# Mutating a minibinder against ribosomal protein bL9

The target was the large ribosomal subunit protein bL9 from Planctomycetota.

Target sequence: MKVLLCEDIDRLGWLGDIVEVKTGYARNYLLPQGLAKIANEASIRAIAEEKAKRAEQRKLEGKRLEEAAKAIEGAEAVIAAKANELGHLFGSVNERQIAANLREQGFEVRDEIVQLPEHIKEIGTHSVTLKFRDDLTATITVVVVPDKQDESDAEAEAS

Starting binder sequence: SEEDEEDIKRFEKYIEAYLSVFRIIKRGKGGNRRKYIRILLGMLKDILRMFLSIIEKARRRRRQ

Predicted starting complex, target first:
């Protein structure tokens, strides 16, 4: 039985798609719930504008993510951390610190997109991947520098 | 020697970090220029210390 979807339905299709379904599923669930209509010329015309609008919104959202990934590609995040003479950090640098630094620079970055298998424990440059989507990533450089003595004194007082 | 190679690697890594901060200032974006200049000045001091330490160790080995 062919039905016209009136909503985006997970694993079935987008609003305005015509899908083949079992007659019982359509008659007992999709049609009574208003999730679909009988596919005919009138119902297809009536939903065409909303279908086009939603398709354009999905395209714009995808383009926004692509532009965000392109804009941040090659960005650098400078993070000061306490380290010993061998360059090993007393603590570590995590995803939250990296994302916060990038947000201070004006990038729209959530903590969750920062792919950091292990927290950073050494000074120097570190390549870090941001995952905007399964097929859309960007690479940034995290530069960990030693925190200086004036800030060290302030840290000691705070603890 | 192995100790010299580690000292040189640490020095190189530190120089790379310094240059990365310098590139951020050179791009001139964001409001953190004063912060990054202060970081660069502190790193420059450390670079000098590391360089002098490498030279002093090399001088001691030449006397032996």
């Amino acid at each position: 039985m062919k039905v016209l979807l009136c909503e985006d339905i997970d694993r079935l299709g987008w609003l305005g798609d015509i899908v083949e379904v079992k007659t019982g599923y359509a008659r007992n669930y999709l049609l009574p719930q208003g999730l679909a209509k009988i596919a005919n010329e009138a119902s297809i015309r009536a939903i065409a504008e909303e279908k086009a609008k939603r398709a354009e919104q999905r395209k714009l959202e995808g383009k926004r993510l692509e532009e965000a990934a392109k804009a941040i590609e090659g960005a650098e995040a400078v993070i000061a951390a306490k380290a010993n003479e061998l360059g090993h950090l007393f603590g570590s640098v995590n995803e939250r610190q990296i994302a916060a630094n990038l947000r201070e620079q004006g990038f729209e970055v959530r903590d969750e997109i920062v792919q950091l298998p292990e927290h950073i424990k050494e000074i120097g440059t570190h390549s870090v991947t941001l995952k905007f989507r399964d097929d859309l990533t960007a690479t940034i450089t995290v530069v960990v520098v030693p925190d200086k003595q004036d800030e060290s004194d302030a840290e000691a007082e705070a603890s | 020697s192995e100790e010299d190679e580690e000292d040189i690697k640490r020095f190189e890594k530190y120089i790379e970090a310094y240059l990365s901060v310098f590139r951020i200032i050179k791009r001139g974006k964001g409001g953190n220029r004063r912060k990054y200049i202060r970081i660069l000045l502190g790193m420059l001091k450390d670079i000098l210390r590391m360089f002098l330490s490498i030279i002093e160790k090399a001088r001691r080995r030449r006397r032996q």

Nothing here was measured: all structures and outcomes are computed predictions.

## I39S and M43S

The starting design served as the first reference. In its second helix, I39 and M43 both rested against the target's V145, and both were changed to serine. The mutant was predicted to bind more weakly than the reference. The model could no longer place the binder reliably. Two small polar side chains probably left the valine without its hydrophobic cover, although the separate effects are unknown.

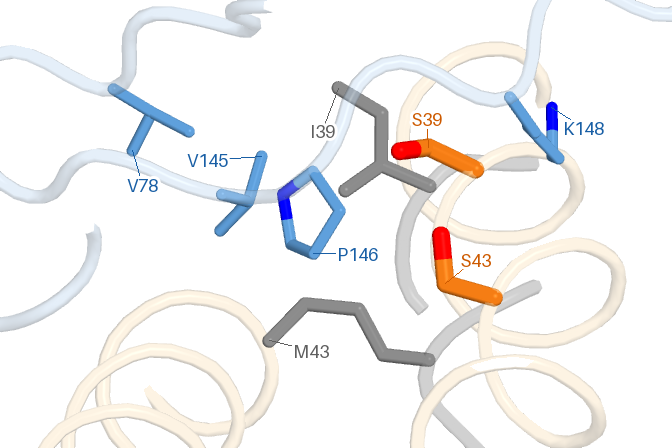
I39S and M43S near target V78, V145, P146 and K148, with old side chains in gray, new ones in orange and target residues in blue. Each close-up shows one of several predicted models, with close polar atoms joined by dashes; the text follows the consensus of the predictions, so the two can differ.

## Y36F and D46L

Also in helix 2, Y36 lay against target V78, and D46 formed a salt bridge with target K148. With Y36F and D46L, the modelled complex appeared less stable than the reference, and no dependable binding geometry emerged. Leucine cannot pair with a lysine's charge, which offers one explanation, but removing the tyrosine hydroxyl may also have mattered.

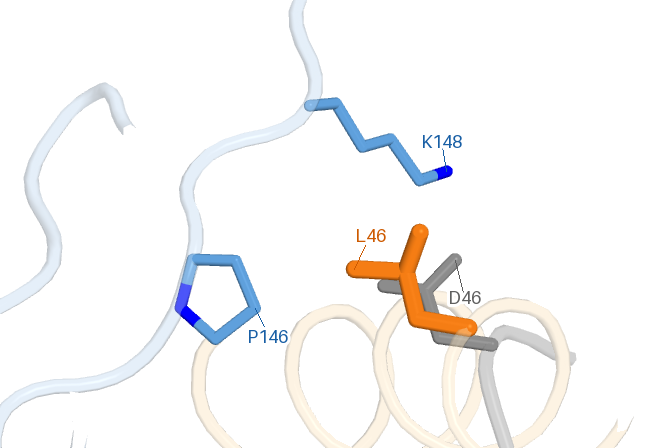
D46L beside target P146 and K148.

## Y14V and A17V

In helix 1, Y14 contacted target I123 and P146, while A17 only grazed G124, T125 and V143. After both became valine, the predicted interface was about as good as the reference's, and the mutations were not kept. V14 only brushed I123, whereas V17 settled against target G124 and V145. Added bulk at one position may have compensated for lost bulk one turn away.

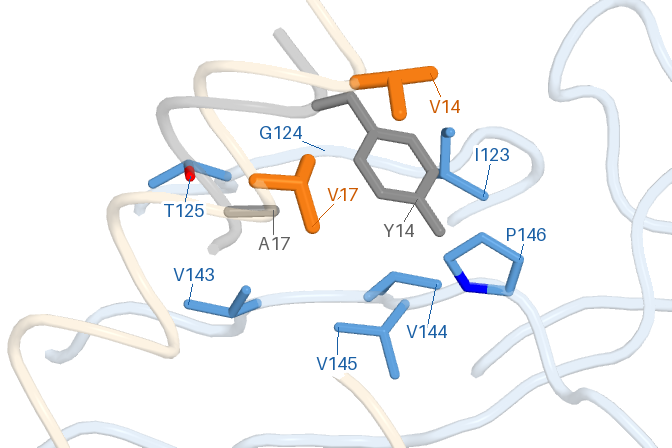
Y14V and A17V along target I123 to T125 and V143 to P146.

## G42D and D46R

Binder G42 had no lasting contact with the target, and D46 was paired with target K148. The G42D and D46R mutant was expected to bind more weakly than the reference. Its position on the target became uncertain. Arginine put a positive charge opposite the lysine, plausibly turning attraction into repulsion. Both mutants that removed D46 had fared worse, though each carried a second mutation.

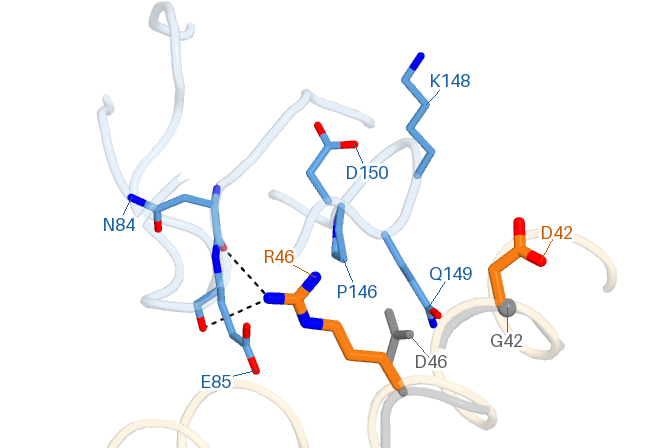
G42D and D46R near target N84, E85, P146 and K148 to D150.

## K13R and S20A

In helix 1, K13 made a salt bridge with target E122, and S20 sat against target V143. Carrying K13R and S20A, the complex was predicted to be more stable, and this mutant became the reference. Both contacts persisted, so the contact pattern alone did not explain the gain. Arginine offers more hydrogen-bond donors than lysine, while alanine suits both a helix and a nonpolar neighbour. Either mutation could have helped.

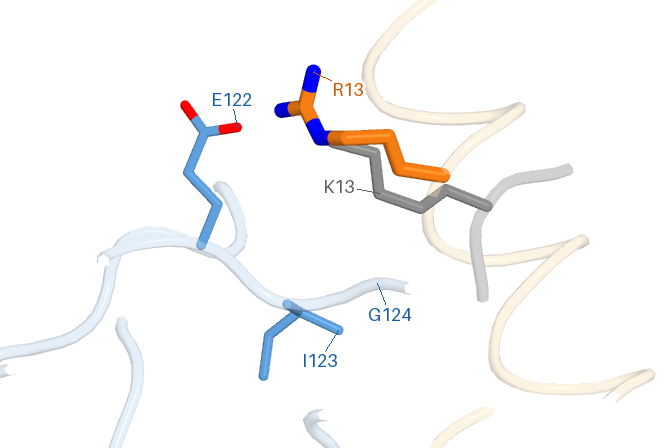
K13R beside target E122, I123 and G124.

## R10L

Binder R10 leaned on L86, in a loop of the target. With R10L, the computed interface was far better than the reference's, and the mutation was carried forward. L10 kept the contact with L86, and binder R13 now lay against target E122 as well as pairing with its charge. A nonpolar side chain was probably a better neighbour for the leucine than a long, charged one.

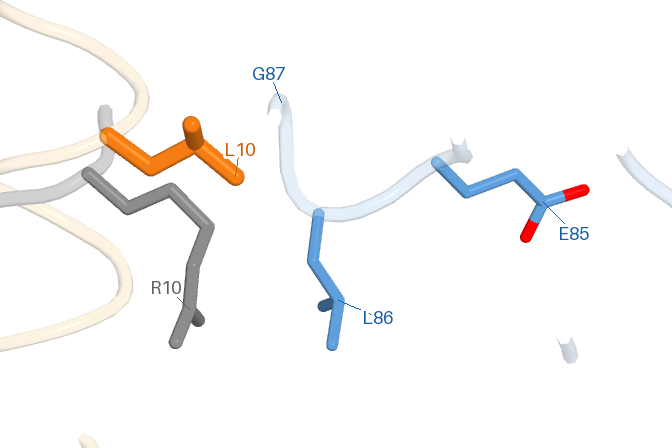
R10L next to target E85, L86 and G87.

## R13Q

In the reference, R13 lay against target E122, formed a salt bridge with it and hydrogen-bonded to the backbone of target I123. The R13Q mutant was predicted to bind much more weakly. Glutamine preserved the backbone bond but lost both interactions with E122, and binder Y14 lost contact with target G87. Hydrogen bonding alone seemed insufficient without arginine's charge and reach.

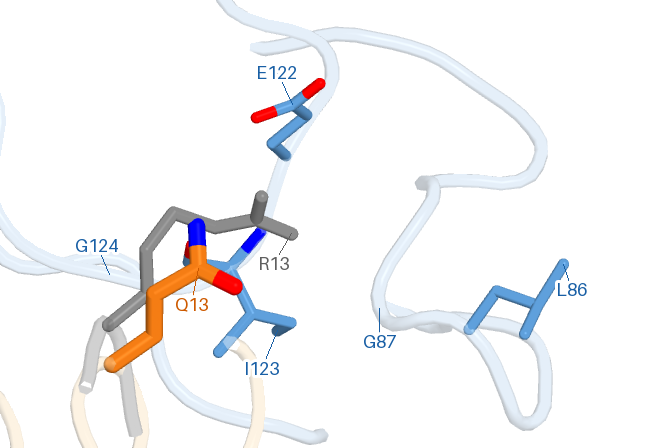
R13Q among target L86, G87, E122, I123 and G124.

## R13Y

The same arginine, with its links to target E122 and I123, was changed to tyrosine. The modelled complex appeared far less stable than the reference. Y13 only skimmed target G124, and the binder shifted. Binder Y14, A17 and R27 lost their contacts with G87, G124 and E76, respectively, while I24, R27 and K35 found new ones with target V78, Q105 and E104. These apparently could not replace the arginine's anchoring role.

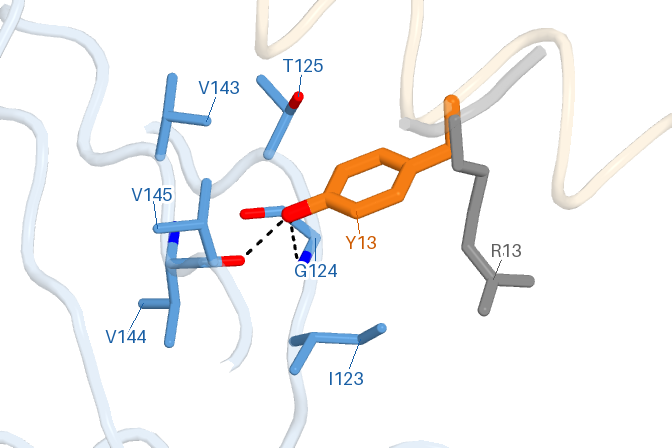
R13Y near target I123 to T125 and V143 to V145, with the old binder overlaid on the new pose.

## E16N and V21T

In helix 1, E16 hydrogen-bonded to target T125, and V21 touched target V78. With E16N and V21T, the predicted interface was much poorer than the reference's. N16 hardly reached T125, and T21 made only glancing contact with V78, V143 and V145, although binder I24 moved against V78. Shortening one side chain and adding a hydroxyl among the target's valines could each have been costly.

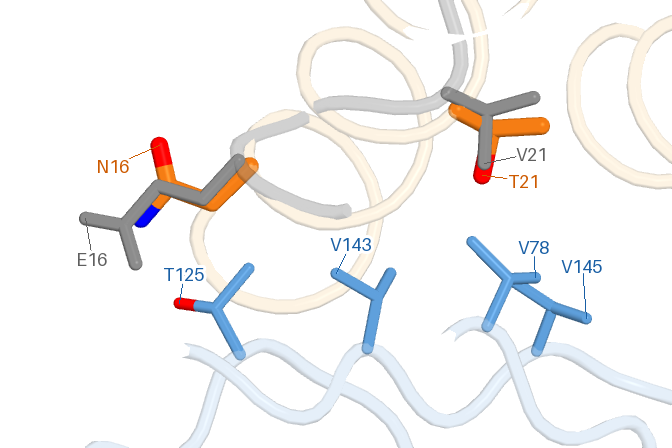
E16N and V21T near target V78, T125, V143 and V145.

## E16D and V21D

Binder E16 and V21, the partners of target T125 and V78, were next both changed to aspartate. Predicted binding was far weaker than for the reference. D16 scarcely met T125, D21 made no lasting contact, and the binder shifted. Binder I24 gained contact with V78, but R13 no longer lay against E122, nor A17 against G124. Keeping the charge at 16 did not rescue this pair, perhaps because aspartate was too short there or unwelcome beside the valines at 21.

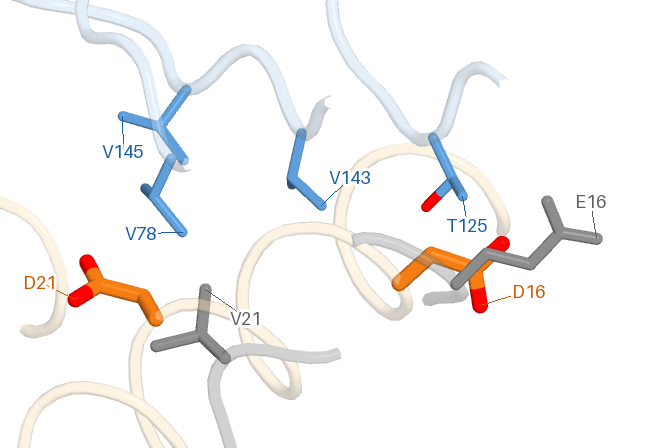
E16D and V21D near target V78, T125, V143 and V145.

## Y14A

Binder Y14 spanned target G87, I123 and P146. Carrying Y14A, the complex was computed to be much less stable than the reference, and the model found no convincing placement. A methyl group presumably could not fill the space between these residues. Valine had been tolerated here, but it is larger than alanine and had come with A17V in an earlier reference.

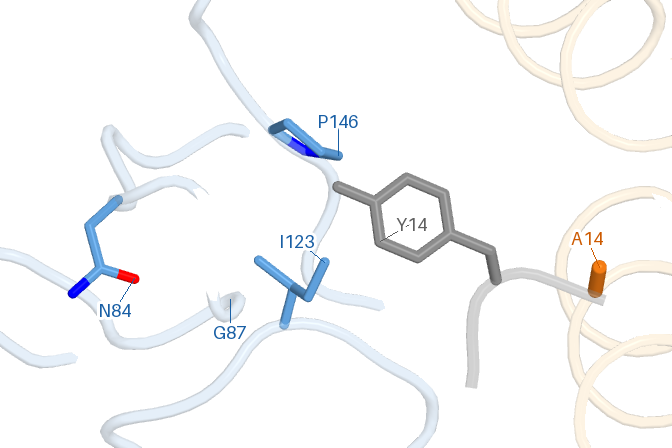
Y14A among target N84, G87, I123 and P146.

## L10A

Binder L10 rested on target L86. With L10A, the predicted interface improved, and this mutant became the reference. A10 still touched L86. Binder E6 gained a hydrogen bond to target H88, and R13 gained one to the L86 backbone, while the salt bridge from binder R23 to target E76 was lost. The smaller nonpolar side chain may have let the helix nestle closer to the loop.

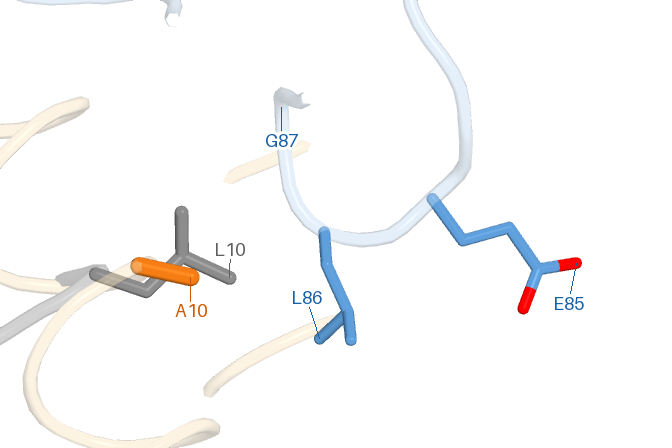
L10A next to target E85, L86 and G87.

## A10V and R27F

Binder A10 touched target L86, and R27 formed a salt bridge with target E76. The A10V and R27F mutant was predicted to bind more weakly than the reference. V10 kept its contact, but the bond from binder E6 to target H88 disappeared. F27 found no steady partner, and binder R23 paired with E76 instead. Crowding at the loop, the loss of R27, or both could have been responsible.

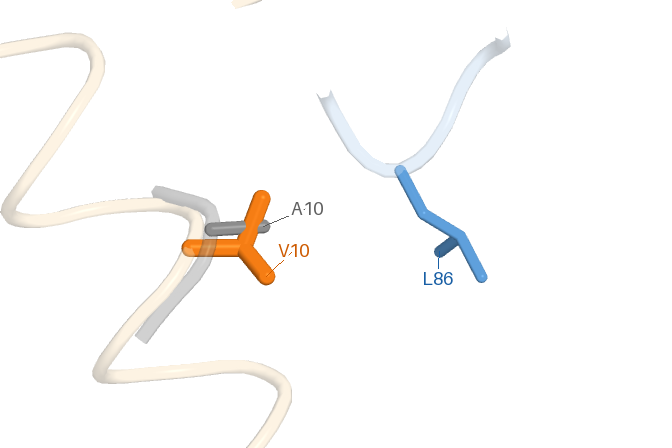
A10V beside target L86.

## Y14F

Binder Y14, still against target G87, I123 and P146, was changed to phenylalanine. The modelled complex appeared about as stable as the reference, which was retained. F14 touched the same residues, suggesting that the ring did the work and the hydroxyl contributed little.

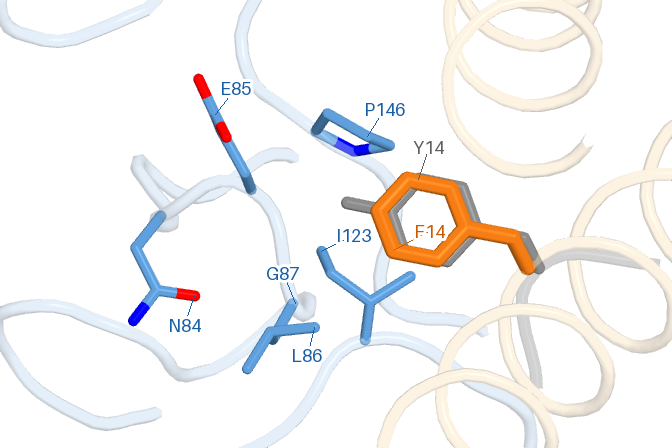
Y14F among target N84 to G87, I123 and P146.

## E16I

In this reference, binder E16 only brushed target T125. With E16I, the computed interface was far worse. Isoleucine made fuller contact with T125, but binder R13 lost its hydrogen bond to the I123 backbone. Glutamate may have helped position that arginine, one turn away, which would also fit the poor showing of the mutants carrying the shorter asparagine and aspartate.

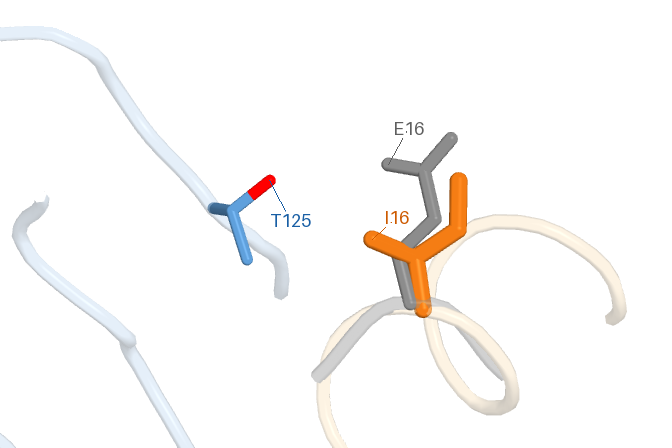
E16I beside target T125.

## E2K

Binder E2, near the start of helix 1, had no persistent contact with the target. The E2K mutant was predicted to bind about as well as the reference and was not kept. Lysine found no partner either, so the charge reversal was probably too far from the target to matter.

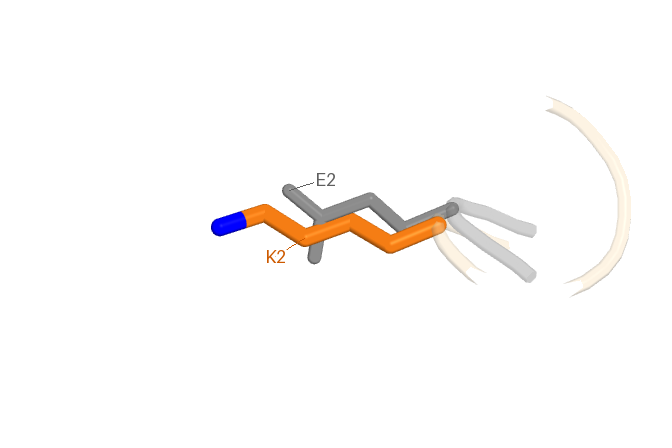
E2K, with no target residue close enough to be drawn.

## E6F

Binder E6 lay against target L86 and hydrogen-bonded to target H88. Carrying E6F, the complex was predicted to be less stable than the reference. Phenylalanine could not make that hydrogen bond and only grazed L86. This edge of the interface seemed to reward a polar partner for the histidine more than extra hydrophobic bulk.

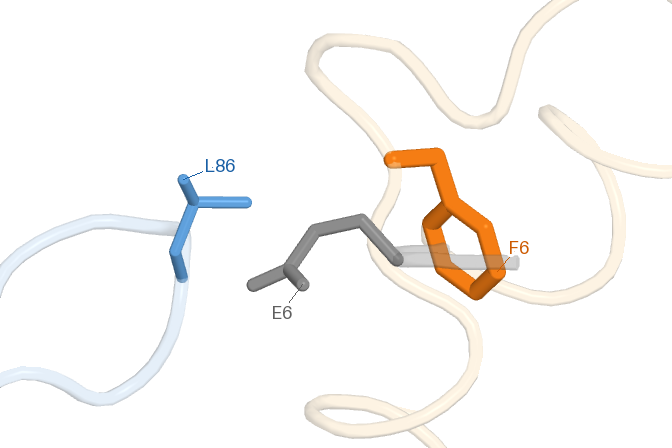
E6F near target L86, with the old binder overlaid on the new pose.

## R13F

By now, binder R13 lay against target E122 and I123, formed a salt bridge with E122 and hydrogen-bonded to the backbones of L86 and I123. With R13F, the predicted interface was much worse than the reference's. The binder shifted, placing F13 against target I123, G124 and V143. Binder A20 and R23 picked up target E76, and V21 met V78, but E6, A10 and Y14 lost their contacts with H88, L86 and G87. As with glutamine and tyrosine, a neutral side chain apparently could not hold this arrangement together.

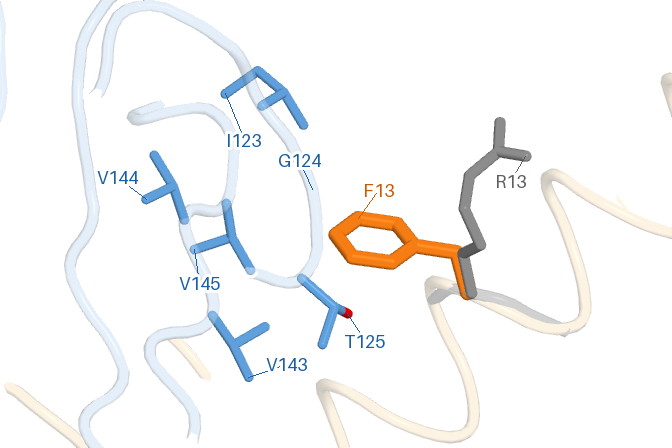
R13F near target I123 to T125 and V143 to V145, with the old binder overlaid on the new pose.

## What the target wants from a binder

The best design was the L10A mutant, which differed from the start by R10A, K13R and S20A. It was predicted to bind far better than the starting design, with a confidently modelled interface.

Final binder sequence: SEEDEEDIKAFERYIEAYLAVFRIIKRGKGGNRRKYIRILLGMLKDILRMFLSIIEKARRRRRQ

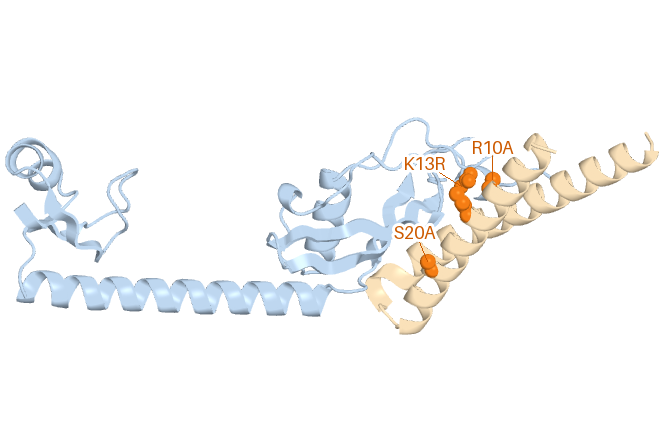
The final complex, with the target in pale blue, the binder in pale orange and the side chains that differ from the start as orange spheres.

On helix 1, the predictions favored arginine at 13, where it paired with target E122 and reached the backbones of L86 and I123. They favored an aromatic ring at 14, against target G87, I123 and P146. Beside target L86, position 10 did best with alanine, followed by leucine and then arginine. Glutamate was preferred at 6, for target H88, and at 16, despite little direct contact. Binder A17 and A20 sat against target G124 and V143, while I24 and R27 met E76.

On helix 2, the favored design placed Y36 against target V78, the hydrophobic I39 and M43 over V145, D46 opposite K148, and R49 against E85. Support for these choices was less direct, since R49 was never varied and the others changed only in pairs.

The predictions argued against neutral replacements for binder R13, alanine at 14, and hydrophobic replacements for E6 or E16. More tentatively, they disfavored polar side chains at 21, 39 and 43, which face the target's valines, and the loss of the acid at 46. New contacts elsewhere did not make up for disturbing the network around R13.